A lone aspartate, set on a helix among small hydrophobic residues, glutamines and basic side chains, marks this site on the KH-like domain of GTPase Der from Marinobacter nauticus. The binder is a nanobody (VHH). All structures and binding outcomes here come from computational prediction, not from measurement.

Target sequence: SKWPTNRLTAILQDAVAQHQPPMVHGRRIKLRYAHQGGSNPPVVVVHGNQVDSLPGAYKRYLENTFRKVLKVVGAPIRFEFKSGE

Starting nanobody: QVQLVESGGGLVQPGGSLRLSCAASGFTISDNMMSWVRQAPGEGFEWVSSIFIAGATLDGDSAKGRFTTSRDDAKNTLYLQMSNLQPEDTGVYYCATSKYRFDKPIAESWGQGTQVTVSS

Numbering is sequential along each chain, with no antibody scheme, and residues belong to the nanobody unless assigned to the target. Each variant is built on the running best and compared with it.

## Variant 1: M33S

Met33 lies in CDR1 of the starting design, which has no reliable docked position to read contacts from. With M33S the nanobody is a better predicted binder, and it becomes the running best. Ser33 grazes target Asp14, so the gain probably comes more from removing bulk than from the new contact.

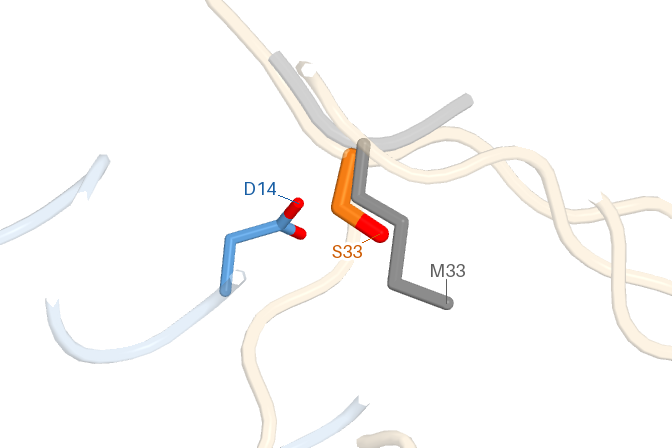
M33S beside target Asp14, with the old side chain gray, the new one orange and target residues blue. Only one of the repeated predictions is pictured each time, with dashes for its possible hydrogen bonds; the discussion ignores those that don't recur across predictions.

## Variant 2: F52L

Phe52 in CDR2 rests against target Asp14, Ala17 and Gln18. F52L leaves predicted binding about level and is not kept. Leucine gives up target Ala17, but Leu58 takes over that contact, Ala56 meets target Gln18, and Ser33 hydrogen bonds to target Asp14. These shifts may cancel out.

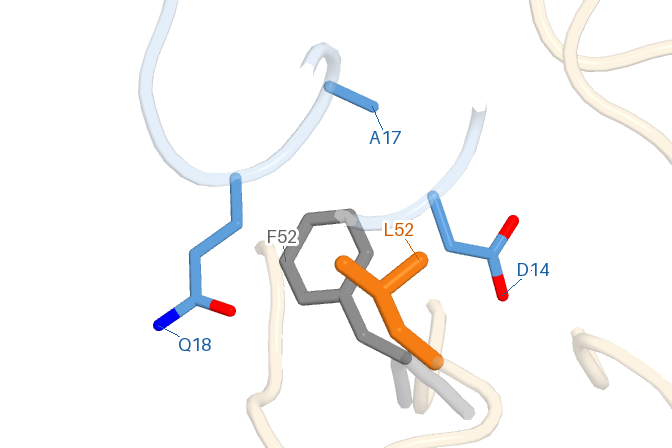
F52L with target Asp14, Ala17 and Gln18.

## Variant 3: A54L

Ala54 in CDR2 makes a backbone hydrogen bond to target Lys68. A54L is predicted to be harmful, and the complex can no longer be placed with confidence. A branched side chain may crowd the target helix where the loop needs a close approach.

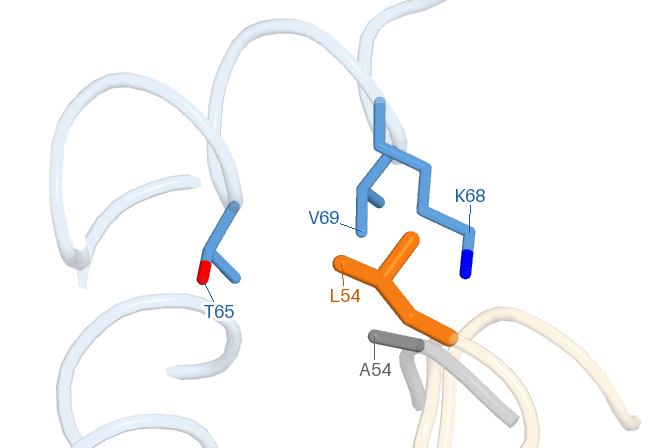
A54L laid onto the earlier pose, with target Thr65, Lys68 and Val69.

## Variant 4: A54M

A54M puts a flexible, unbranched side chain on the same backbone link to target Lys68. The result is a poorer predicted binder with an uncertain pose. Since flexibility does not help, size is the likelier problem.

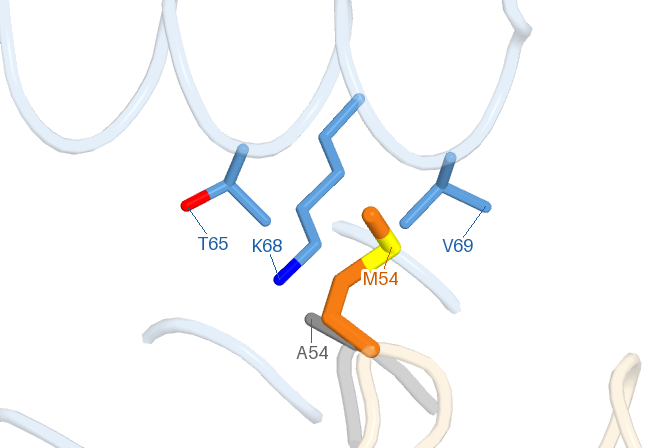
A54M laid onto the earlier pose, with target Thr65, Lys68 and Val69.

## Variant 5: D103H

Asp103 in CDR3 only brushes target Gln20. D103H is predicted to be harmless but no real help, so the running best stands. Histidine lies against target Gln20 and hydrogen bonds to it, while Ile53 reaches target Ile11, yet these added contacts bring no evident benefit.

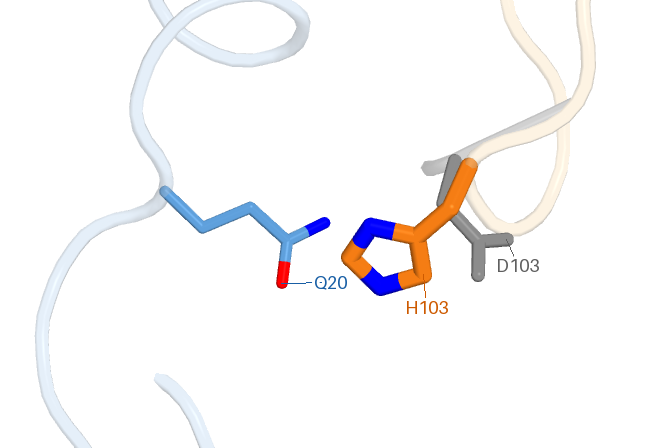
D103H with target Gln20.

## Variant 6: D31G, F52P and I53V

Asp31 in CDR1 forms a salt bridge with target Arg7, and Phe52 covers target Asp14, Ala17 and Gln18. Ile53 in CDR2 sits against target Ala10, Asp14 and Val69, with a backbone hydrogen bond to that aspartate. Changing all three gives a far poorer predicted binder with no dependable pose. A charge is lost, the loop backbone is constrained and a hydrophobic side chain is shortened, and this variant cannot separate those effects.

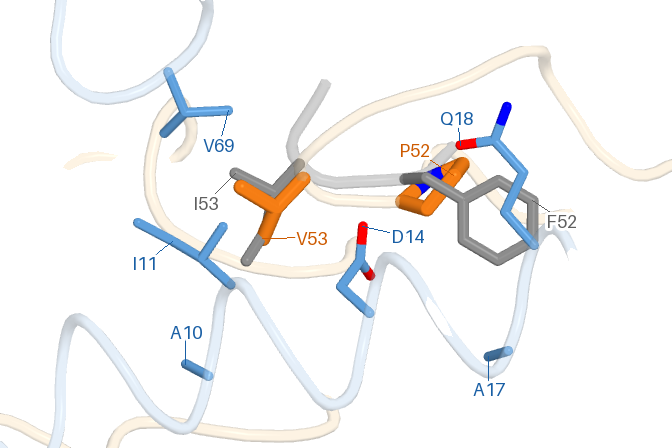
I53V and F52P laid onto the earlier pose, with target Ala10, Ile11, Asp14, Ala17, Gln18 and Val69.

## Variant 7: S33L, F52V and I53L

Ser33, Phe52 and Ile53 all meet target Asp14, the serine only faintly. Together, these mutations are predicted to be very harmful, and no trustworthy pose emerges. Added bulk at 33 and altered branching at 52 and 53 could each spoil the fit to the helix.

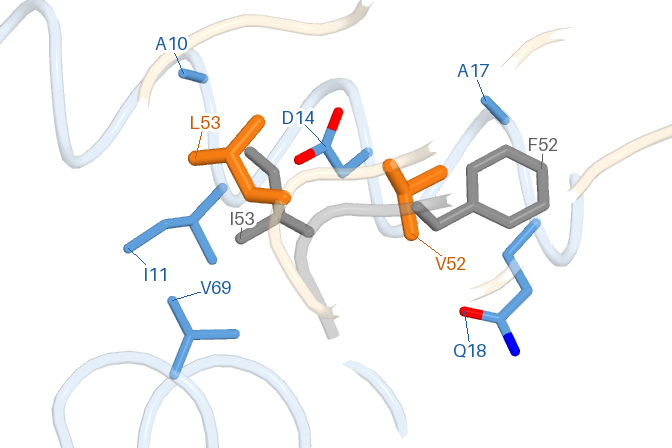
I53L and F52V with target Ala10, Ile11, Asp14, Ala17, Gln18 and Val69.

## Variant 8: A54P

A54P replaces the alanine whose backbone bonds to target Lys68. Predicted binding is far poorer, and the docking becomes unreliable. Proline lacks an amide hydrogen and restricts the backbone, so it may distort the loop at this attachment point.

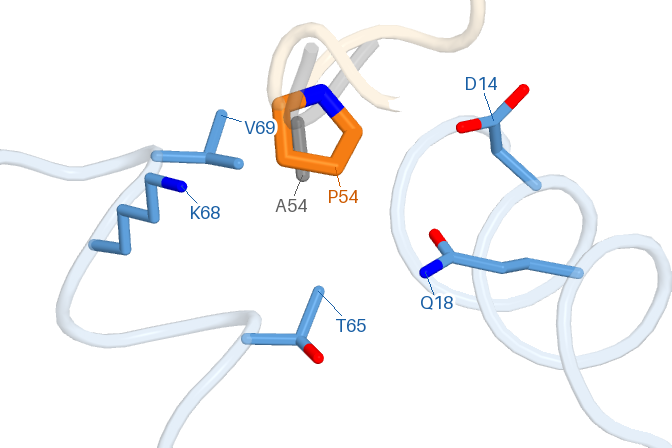
A54P laid onto the earlier pose, with target Asp14, Gln18, Thr65, Lys68 and Val69.

## Variant 9: F52L, Y100W and D103R

Phe52 contacts target Asp14, Ala17 and Gln18, while in CDR3 Tyr100 leans on target Ala17 and Asp103 skims target Gln20. This combination is a far better predicted binder and becomes the running best.

Trp100 spans target Gln13 and Ala17, and the Phe102 backbone gains a hydrogen bond to the same glutamine. Arg103 lies along target Val16 and Gln20 and hydrogen bonds to the backbone of target Val16 and Ala17. Leu52, Ala56 and Leu58 settle as in variant 2. The broader indole and arginine's reach toward carbonyls near the helix end plausibly secure CDR3. F52L alone was neutral, which points to the CDR3 changes, but neither is tested singly.

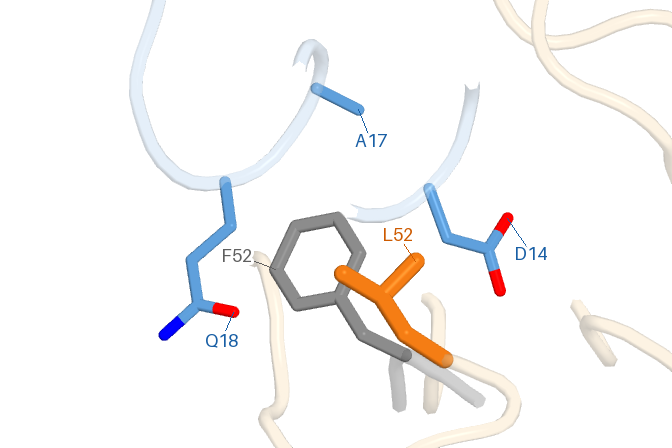
F52L with target Asp14, Ala17 and Gln18.

## Variant 10: D31W

In the running best, Asp31 has only a faint contact with target Arg7. D31W yields a poorer predicted binder, even though tryptophan lies against that arginine and Ile53 reaches target Ile11. Losing a negative charge near the arginine may cost more than the ring returns.

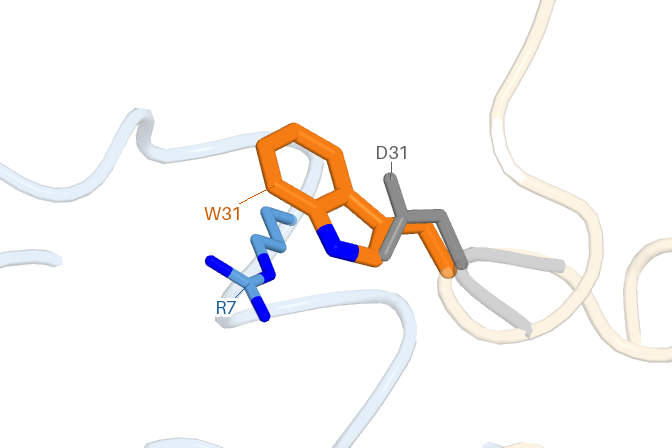
D31W with target Arg7.

## Variant 11: R101I

Arg101 in CDR3 lightly contacts target Gln13. R101I is predicted to be harmless, without improving enough to be kept. Isoleucine makes the same marginal contact, suggesting that the positive charge is dispensable.

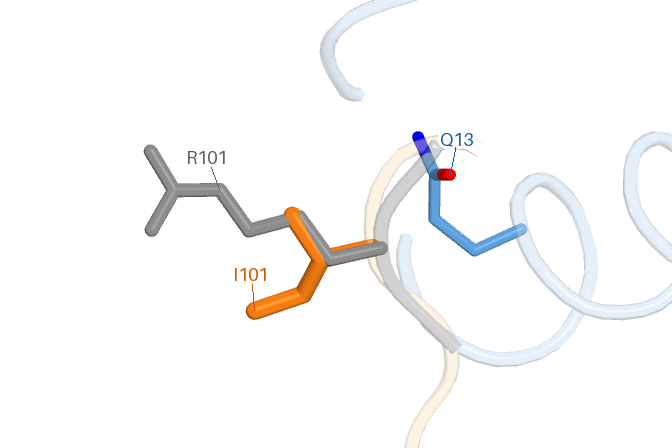
R101I with target Gln13.

## Variant 12: R101T

R101T puts a small polar residue in place of the arginine beside target Gln13. The mutation is predicted to be harmful. Threonine holds no lasting contact with the target, and the Phe102 backbone loses its hydrogen bond to target Gln13. The larger nonpolar portions of arginine and isoleucine may help support this stretch of loop.

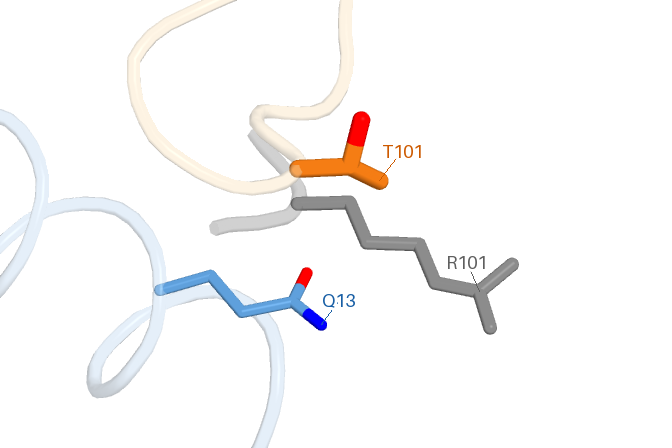
R101T with target Gln13.

## Variant 13: I53V

Ile53 touches target Ala10, Asp14 and Val69 and bonds to the aspartate through its backbone. I53V alone makes a far poorer predicted binder whose placement is uncertain. Valine is just one carbon smaller, so isoleucine probably fills the hydrophobic patch between the target helices closely. This mutation may also have contributed to the outcome of variant 6.

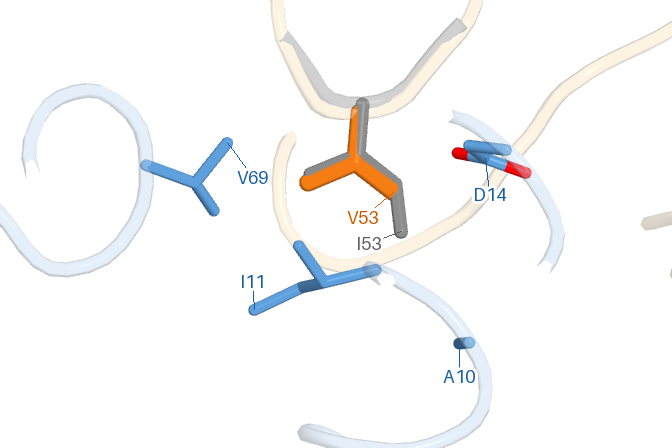
I53V with target Ala10, Ile11, Asp14 and Val69.

## Variant 14: S33Y

Ser33 sits just within reach of target Asp14. Tyrosine here is predicted to be very harmful, leaving no credible pose. Along with the methionine of the starting design, this suggests little room between position 33 and the helix.

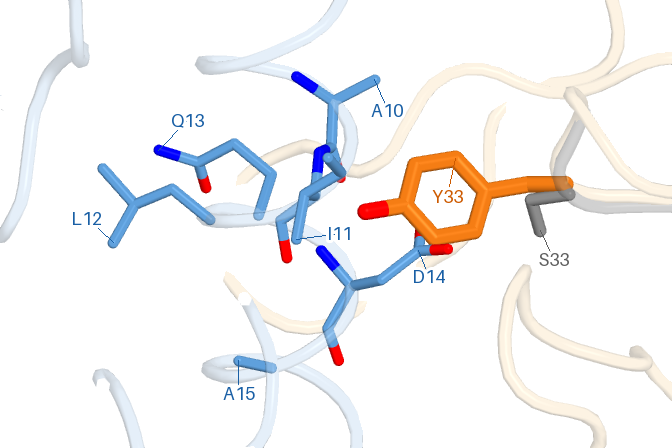
S33Y laid onto the earlier pose, with target Ala10 through Ala15.

## Variant 15: L52V

Leu52 nestles against target Asp14 and Gln18. With L52V, the nanobody is a far poorer predicted binder. Valine keeps only the aspartate contact, and the bond from the Phe102 backbone to target Gln13 disappears. It seems too short to reach target Gln18, as both leucine and phenylalanine do.

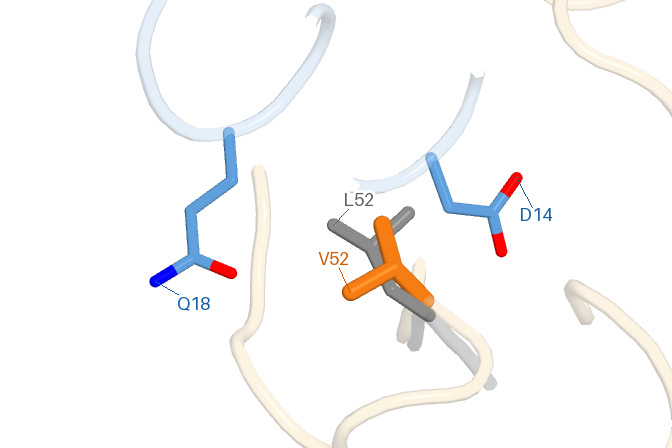
L52V with target Asp14 and Gln18.

## Variant 16: A107F

Ala107 in CDR3 makes no persistent contact with the target. A107F is predicted to be helpful and joins the running best. Phenylalanine also stays clear of the target. Ile53 gains target Ile11, but it did so without net benefit in variants 5 and 10, so the contacts do not explain the improvement.

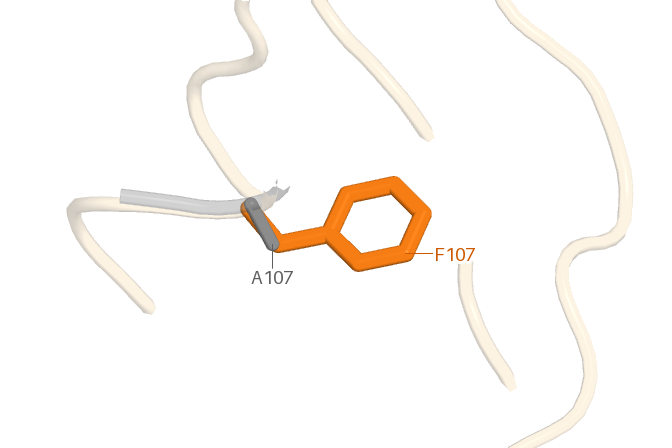
A107F, with no target residue close enough to draw.

## Variant 17: L52F, W100Y and E108D

Leu52 meets target Asp14 and Gln18, Trp100 covers target Gln13 and Ala17, and Glu108 in CDR3 has no regular target partner. The three mutations give a far poorer predicted binder and are not kept. Phe52 regains target Ala17, Tyr100 loses target Gln13, and Asp108 remains off the interface. Ala56, Leu58 and Phe102 also lose their contacts with target Gln18, Ala17 and Lys30, respectively. The two reversions probably loosen both loops, though a share for E108D cannot be excluded.

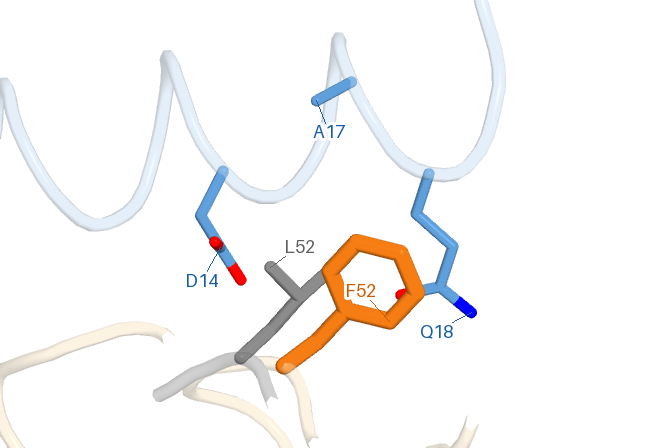
L52F with target Asp14, Ala17 and Gln18.

## The overall best

Variant 16, carrying M33S, F52L, Y100W, D103R and A107F, is a far better predicted binder than the start, with a confidently modelled interface.

Final nanobody: QVQLVESGGGLVQPGGSLRLSCAASGFTISDNSMSWVRQAPGEGFEWVSSILIAGATLDGDSAKGRFTTSRDDAKNTLYLQMSNLQPEDTGVYYCATSKWRFRKPIFESWGQGTQVTVSS

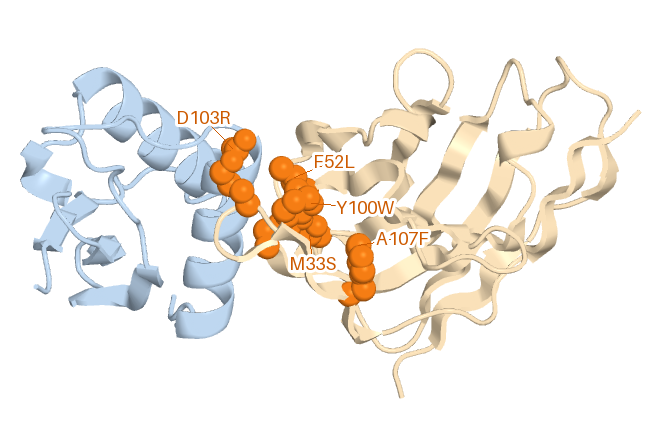
The final complex, with the target pale blue, the nanobody pale orange and side chains that differ from the start as orange spheres.

## What this target wants

The predictions favor a close-fitting CDR2 against the helix around target Asp14. Isoleucine at 53 covers target Ala10, Ile11 and Val69 and bonds to the aspartate through its backbone. Leucine at 52 reaches target Gln18, with Ala56 and Leu58 extending the contact along the helix. Position 54 does best as alanine, its backbone bonded to target Lys68.

In CDR3, they favor tryptophan at 100 over target Gln13 and Ala17, together with arginine at 103 against the backbone of target Val16 and Ala17. Phe102 links target Gln13 and Lys30, position 101 accepts arginine or isoleucine, and phenylalanine at 107 helps for reasons that remain unclear. In CDR1, small serine at 33 and acidic aspartate at 31 are preferred.

The changes to avoid, on these predictions, are bulk at 33 or 54, proline at 54, valine at 52 or 53, tryptophan at 31 and threonine at 101.